Designing a nanobody against rat cystatin-12

Target, cystatin-12 from Rattus norvegicus: KFIEIDKNEEEFAMSMEHVLFHFNENQNDDFAYKFLRVRRSLRKKYTQKYLVDLEMGRTLCGKYDEDIDNCPLQEGPGEKKVRCTYIVETRVWVTEFTILNSTCVQT

Starting nanobody, numbered sequentially rather than by an antibody scheme: EVQLVESGGGLVQPGGSLTLSCAASGFTSPILLMAWYRQAPGKKRELVAFILYGGYKLYMDSVKGRFTISRDNAKNSVYLQMNSLRAEDTAVYYCAAKDSSRRSLSWGQGTLVTVSS

Predicted starting complex, target first:
């Protein structure tokens, strides 16, 4: 039912921003996480439901700091990485961004 | 209580420019999406542009190259720079926003933009 898609497709790129935002809002860590890599980029056939499988890493910046993408990752003792799989519904033209399911593990 | 307050509307000649601003208050968490919609008399409300917290932007085709959306996450504010205005851009412009946990948009009261000779 899920098919591979290009991670650079507009709806997937927006889904990635949405899930990163959602992760940072809901995790208990005071530091912001940023995107490291996409493991899988899938869409459920005949739908606008996306499977976003990505890794994120803990940065030196706080959750509400500006420009987290340019913030350095914590290394050594402060290093923390997570891999998360999200199922999201993303329909950009009606501004629908909904997290349907999420599972995260520390790696 | 969530509030969105637009400003910057007015009367402008064709080819002119305006900047719309919107300040959001009352959200208890950062705002995922901020957007501008517009509604001309007798027409349905339509999306003009939106911007996500991380900066990803989307524009309707008729405004690409003329309008620029931006946001200031620290101020919970969104802006619309409108250049090369046309009579067809005449409408009430509405600010809208939502956080990631909510399904529906919160709306402002609107600001009128009139493009006329």
């Amino acid at each position: 039912k899920f098919i591979e898609i290009d991670k650079n497709e507009e709806e997937f790129a927006m889904s990635m921003e949405h899930v990163l935002f959602h992760f940072n809002e809901n995790q208990n860590d005071d530091f912001a996480y940023k995107f490291l890599r996409v493991r899988r980029s899938l869409r459920k056939k005949y739908t606008q439901k996306y499977l976003v499988d990505l890794e994120m890493g803990r940065t030196l910046c706080g959750k509400y700091d500006e420009d987290i993408d340019n913030c350095p990752l914590q290394e050594g003792p402060g290093e923390k990485k997570v891999r998360c799989t999200y199922i999201v519904e993303t329909r950009v033209w009606v501004t629908e961004f909904t997290i349907l399911n999420s599972t995260c593990v520390q790696t | 209580e969530v509030q969105l307050v637009e400003s910057g509307g007015g009367l402008v000649q064709p080819g002119g420019s305006l900047t719309l601003s919107c300040a959001a208050s009352g959200f208890t968490s950062p705002i995922l999406l901020m957007a501008w919609y517009r509604q001309a008399p007798g027409k349905k409300r339509e999306l003009v542009a939106f911007i996500l917290y991380g900066g990803y932007k989307l524009y309707m085709d008729s405004v690409k190259g003329r309008f620029t959306i931006s946001r200031d996450n620290a101020k919970n504010s969104v802006y619309l720079q409108m250049n090369s205005l046309r009579a067809e851009d005449t409408a009430v412009y509405y600010c809208a926003a939502k956080d990631s946990s909510r399904r529906s948009l919160s709306w402002g009261q609107g600001t009128l933009v009139t493009v006329s000779s």

All structures and binding outcomes here are predicted by computation, not measured.

1. The first design has phenylalanine in place of Ser29, tyrosine in place of both Leu32 and Lys98, and serine in place of Arg103. Originally, Leu32 rests against target His18 and Phe21, Lys98 hydrogen-bonds to the target's Thr95 backbone, and the other two make only glancing contact. Does this variant show enhanced affinity?

Result: No, predicted affinity is greatly diminished. No reliable bound arrangement emerges, so contacts cannot identify the cause. The starting nanobody remains the working design.

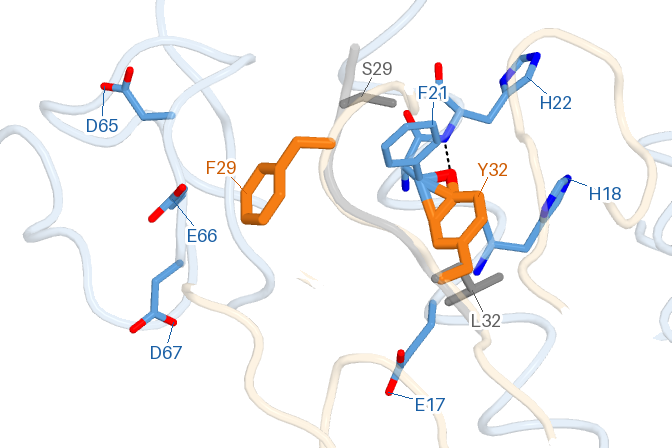
Replacements Tyr32 and Phe29 near target His18, Phe21 and Glu66, with the old binder overlaid on the new pose (old side chains gray, new ones orange, target residues blue). The close-ups each come from a single predicted structure, whose polar contacts are dashed; the discussion ignores those that don't recur across predictions.

2. Is complex formation favoured or disfavoured by tyrosine in place of Leu32, serine in place of Gly54, arginine in place of Lys98 and proline in place of Ser104? Leu32 and Lys98 have the contacts just described, Gly54 grazes target Glu17, and Ser104 has no steady partner.

Result: Favoured in the prediction, and all four replacements enter the working design. The binder shifts, with Tyr32 hydrogen-bonding to target His18 while lying against Phe21. Ser54 bonds to target Glu17, Arg98 keeps the backbone bond, and binder Lys64 gains a salt bridge to target Glu10. The added polar contacts may help, though no replacement can be credited alone.

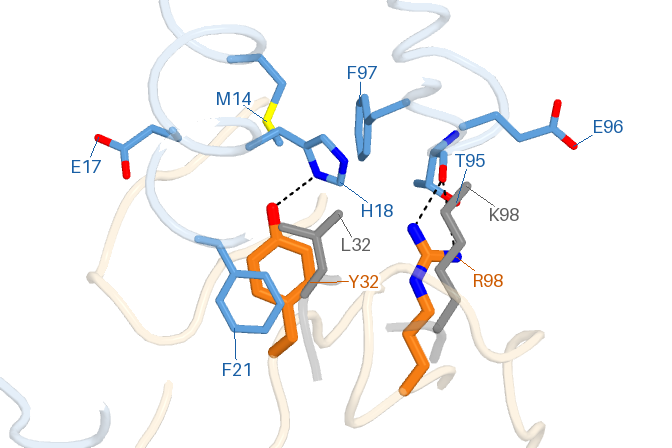
Replacements Tyr32 and Arg98 with target His18, Phe21 and Thr95.

3. Binder Tyr53 bonds to the target's Tyr64 backbone and leans on its Glu66, while Ser101 brushes target Glu25. If built, would a design with lysine in place of Tyr53 and methionine in place of Ser101 beat the working design?

Result: Probably not; it is predicted to fall far short. Lys53 makes little contact, Met101 settles against target His18, Glu96 and Phe97, and binder Tyr32 loses its hydrogen bond. Methionine may intrude on the surface Tyr32 uses, but either replacement could be responsible.

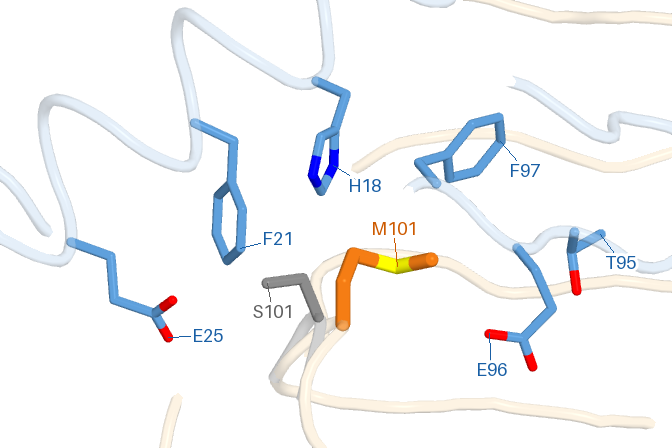
Methionine in place of Ser101, with target His18, Glu96 and Phe97.

4. Consider isoleucine in place of Tyr32, leucine in place of Phe50, methionine in place of Tyr56 and proline in place of Leu58. On the target, Tyr32 meets His18 and Phe21; Phe50 covers Met14, Thr95 and Phe97; Tyr56 lines the helix from Glu10 to Glu17; and Leu58 touches Val92. Better binder, worse binder, or equivalent?

Result: A much worse binder, as modelled. The pose moves, the hydrogen bonds from both tyrosines vanish, Leu50 misses target Phe97, and Pro58 has no steady contact. Removing three aromatic rings at once plausibly loosens the fit.

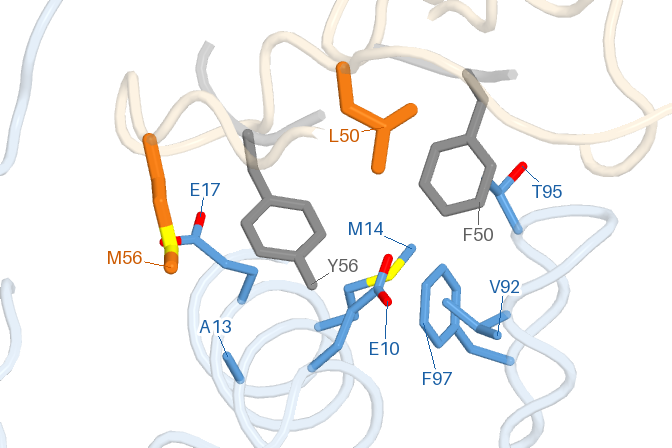
Replacements Met56 and Leu50 with target Met14, Glu17 and Thr95.

5. Would a design with tyrosine in place of Leu33 and lysine in place of Tyr56 be preferred for engaging the target? Leu33 sits against target Thr95 and Phe97, while Tyr56 bonds to the target's Glu10 backbone and covers its Ala13, Met14 and Glu17.

Result: No, the working design is expected to bind far better. The variant cannot be placed with confidence. Crowding at position 33 is one possibility, but there are no dependable contacts to confirm it.

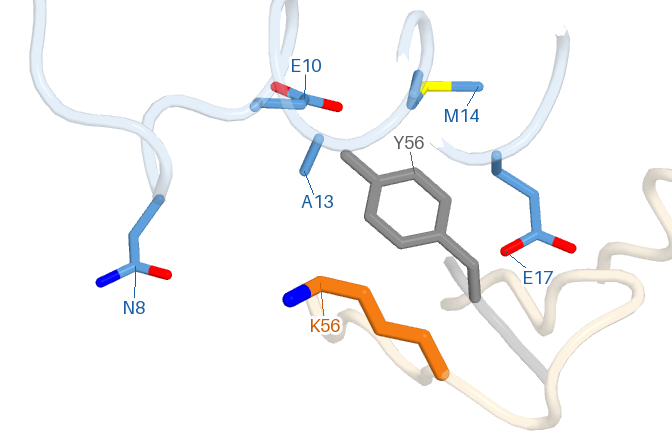
Lysine in place of Tyr56, with target Glu10, Met14 and Glu17.

6. Binder Tyr53 and Arg98 bond to the target backbone at Tyr64 and Thr95, respectively. With valine in place of Tyr53 and threonine in place of Arg98, would binding suffer?

Result: No, predicted binding holds steady, and the working design is kept. Both bonds disappear, but Val53 meets target Phe21, and binder Ser101 engages target His22 and Glu25. Either the old bonds matter little or the new contacts compensate.

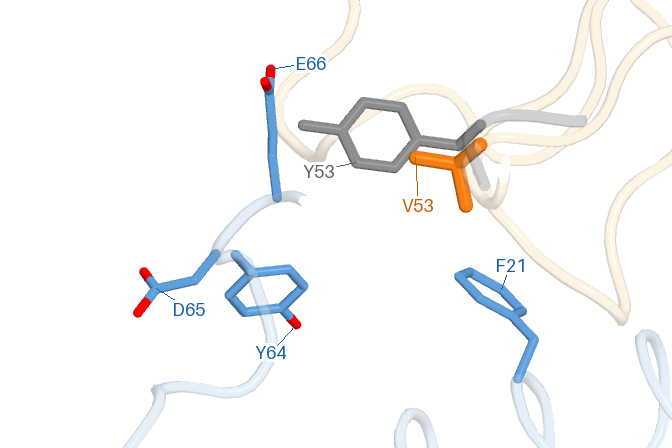
Valine in place of Tyr53, with target Phe21, Tyr64 and Glu66.

7. Does a design with arginine in place of Tyr53 and serine in place of Asp99 show enhanced affinity? Tyr53 contacts target Tyr64 and Glu66, whereas Asp99 has no lasting partner.

Result: Yes, computed affinity is enhanced, and both replacements are carried forward. Arg53 only skims target Tyr64 and Glu66, Ser99 lightly touches target Phe21 and Glu25, and binder Ser101 gains a hydrogen bond to that Glu25. Adding a positive charge and removing a negative one may suit these acidic surroundings.

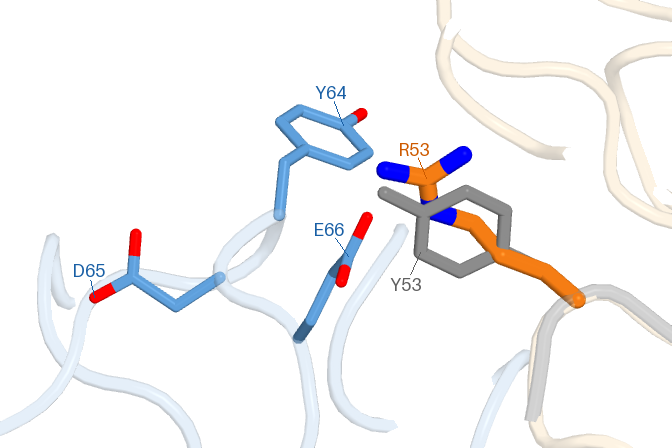
Arginine in place of Tyr53, with target Tyr64, Asp65 and Glu66.

8. This design has serine in place of both Pro30 and Arg102, glycine in place of Tyr56 and tyrosine in place of Leu105. Beforehand, Pro30 rests on target Tyr64, Arg102 bonds to target Asn26, Tyr56 lines the target helix, and Leu105 grazes target Thr95. Is complex formation favoured or disfavoured?

Result: Strongly disfavoured in the prediction, with no convincing pose. Lost packing and a more flexible backbone could contribute, but the four effects cannot be separated.

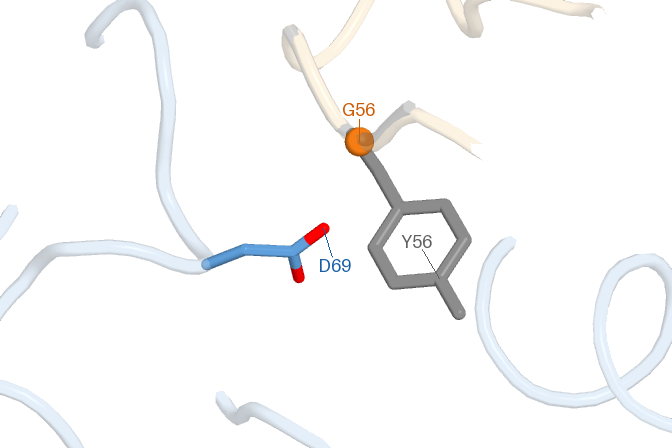
Glycine in place of Tyr56, with target Asp69 and the old binder overlaid on the new pose.

9. Binder Ser101 touches target Phe21 and hydrogen-bonds to target Glu25. Assuming a design with tyrosine in place of Ser101 were built, would it beat the working design?

Result: Probably not; modelled binding falls far short. Tyr101 contacts target His18, Phe21 and His22 and bonds to His22 and Asn26, so a shortage of contacts is not the explanation. Together with the methionine in design 3, this suggests the site prefers a small side chain that can bond to target Glu25.

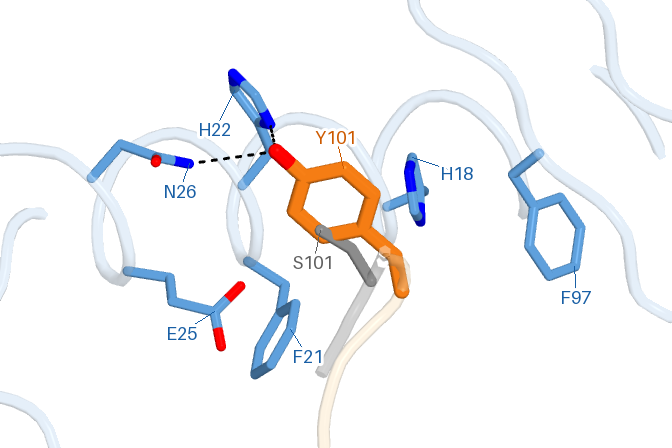
Tyrosine in place of Ser101, with target His18, Phe21, His22 and Asn26.

10. Evaluate asparagine in place of Tyr32 and aspartate in place of Ser100. Tyr32 engages target His18 and Phe21, and Ser100 hydrogen-bonds to target Glu25. Better binder, worse binder, or equivalent?

Result: A far worse binder by prediction, with no trustworthy placement. Asparagine lacks tyrosine's broad ring, and aspartate could repel target Glu25, so either may be to blame.

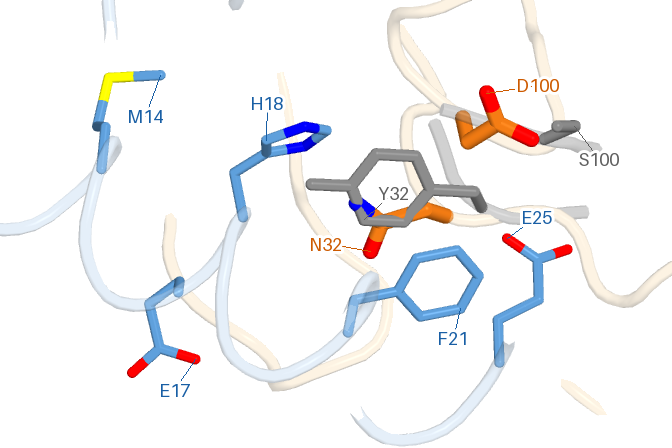
Replacements Asn32 and Asp100 with target His18, Phe21 and Glu25.

11. Binder Arg103 has no persistent contact with the target. Would a design with serine in place of Arg103 be preferred over the working design?

Result: Yes, it is predicted to bind better and becomes the working design. Ser103 has no steady partner either. Elsewhere, binder Leu58 gains contact with target Glu10, and Ser100 loses its bond to target Glu25. These contacts do not readily explain the gain.

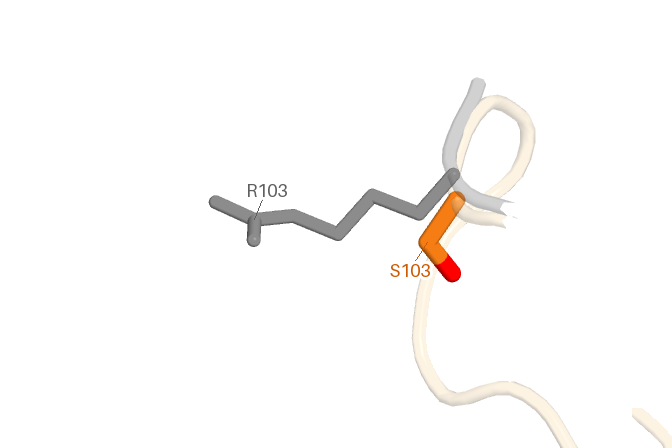
Serine in place of Arg103, with no target residue near enough to draw.

12. Binder Ser99 and Ser100 both brush target Phe21, and Ser100 also grazes target Glu25. With methionine in place of Ser99 and lysine in place of Ser100, would binding suffer?

Result: Yes, computed binding suffers badly. Lys100 lies against target Glu25, and Met99 finds no steady partner. Although binder Arg53 gains contacts, Tyr37, Phe50 and Tyr56 lose links to target Val94, Phe97 and Glu10, respectively. Longer side chains in this loop may disturb the wider interface.

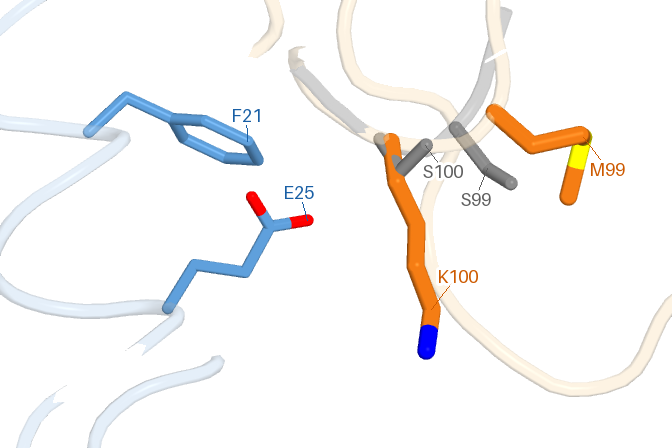
Replacements Lys100 and Met99 with target Phe21 and Glu25.

13. Is affinity enhanced by alanine in place of Tyr56 and serine in place of Arg102? Tyr56 bonds to the target's Glu10 backbone and covers its Ala13, Met14 and Glu17, while Arg102 just reaches target Asn26.

Result: No, predicted affinity is comparable, and neither replacement is kept. Ala56 still touches target Met14 and Glu17, Ser102 has no steady contact, and binder Tyr32 loses its hold on target His18. The large ring at position 56 seems dispensable in this combination.

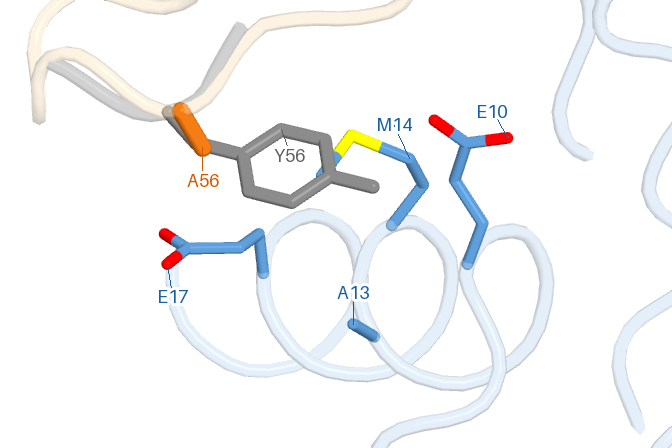
Alanine in place of Tyr56, with target Ala13, Met14 and Glu17.

14. Binder Tyr32 hydrogen-bonds to target His18 and lies against both that residue and target Phe21. Is complex formation favoured or disfavoured by restoring leucine in place of Tyr32?

Result: Heavily disfavoured, as modelled. Leu32 retains only target Phe21, and binder Pro30, Tyr37 and Tyr56 lose contacts, despite new bonds elsewhere to target Glu17. Since design 13 tolerates losing the target His18 contacts, tyrosine's value probably extends beyond that pairing, perhaps to how its ring seats the binder.

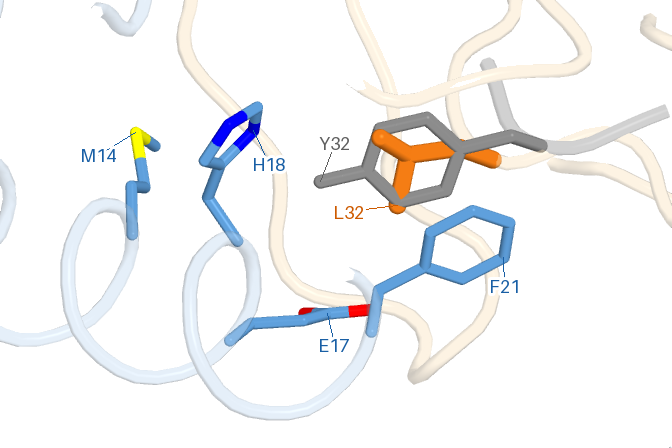
Leucine in place of Tyr32, with target His18 and Phe21.

15. Binder Arg53 now forms a salt bridge with target Glu66, and Arg102 skims target Asn26. Would a design with tyrosine in place of Arg53 and serine in place of Arg102 beat the working design?

Result: Probably not; they are predicted to be even, so the working design stays. Tyr53 rests on target Tyr64 and bonds to its backbone, while binder Arg98 gains a salt bridge to target Glu96. Arginine at position 53 thus seems optional, hinting that removing Asp99 contributes to the gain in design 7.

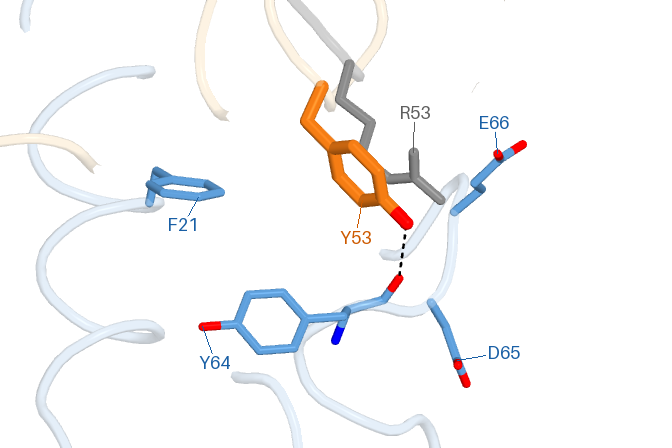
Tyrosine in place of Arg53, with target Tyr64 and Glu66.

16. Evaluate leucine in place of Phe50, whose ring nestles among target Met14, Thr95 and Phe97. Better binder, worse binder, or equivalent?

Result: A worse binder in the prediction. Leu50 only grazes target Met14, Val92 and Thr95, and binder Leu33 also loses contact with that threonine. The smaller side chain probably underfills this largely hydrophobic patch.

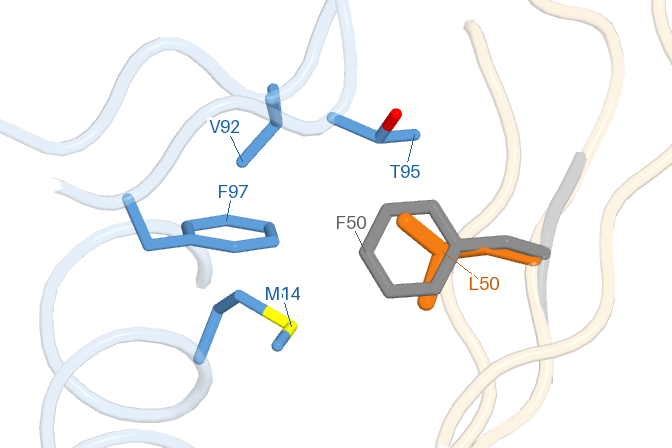
Leucine in place of Phe50, with target Met14, Thr95 and Phe97.

17. Binder Arg98 hydrogen-bonds to the target's Thr95 backbone. With asparagine in place of Arg98, would binding suffer?

Result: No, it is expected to hold steady, and the working design is unchanged. Asn98 has no stable contact, while binder Ser100 and Ser101 gain bonds to target Glu25 and His22, respectively. As with threonine in design 6, the backbone bond appears replaceable.

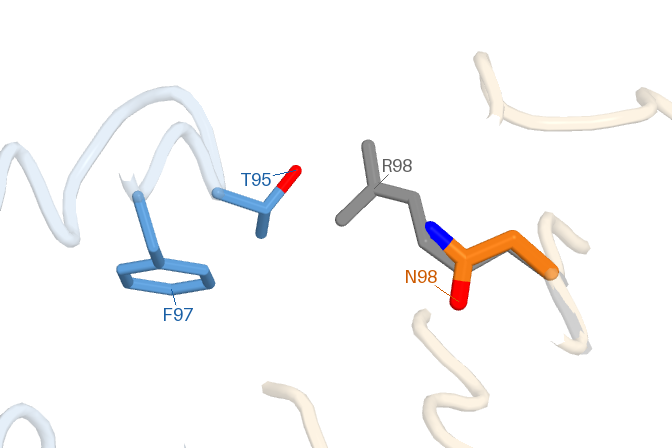
Asparagine in place of Arg98, with target Thr95 and Phe97.

The best overall is design 11, which carries Tyr32, Arg53, Ser54, Arg98, Ser99, Ser103 and Pro104. It is predicted to bind far better than the starting nanobody, and its interface is modelled with confidence.

Final sequence: EVQLVESGGGLVQPGGSLTLSCAASGFTSPIYLMAWYRQAPGKKRELVAFILRSGYKLYMDSVKGRFTISRDNAKNSVYLQMNSLRAEDTAVYYCAARSSSRSPLSWGQGTLVTVSS

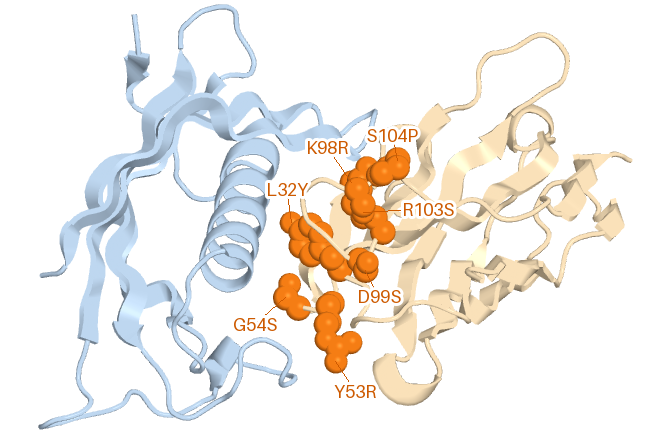
The whole final complex, with the target pale blue, the binder pale orange and side chains that differ from the start as orange spheres.

Against this target, the predictions favour aromatic side chains at two binder positions: Tyr32 against target His18 and Phe21, and Phe50 against target Met14, Thr95 and Phe97. Leucine is a poorer substitute at either. Binder Leu33, Tyr37, Leu47, Leu58 and Met60 extend the interface across target Val92 to Phe97, though none is tested alone.

The predictions also favour small polar residues in the third binding loop, most clearly Ser101 beside target Glu25 and, for unexplained reasons, Ser103. Target Glu10, Glu17 and Glu66 find complementary partners in binder Lys64, Ser54 and Arg53. There is some latitude in the binder: position 98 accepts asparagine and, within paired replacements, 53 accepts tyrosine or valine and 56 accepts alanine.

The changes to avoid are losing the rings at binder positions 32 and 50 and adding bulk at 101, even when that adds contacts. On weaker evidence from combined replacements, the predictions also discourage a larger residue at 33 and a charged one at 100.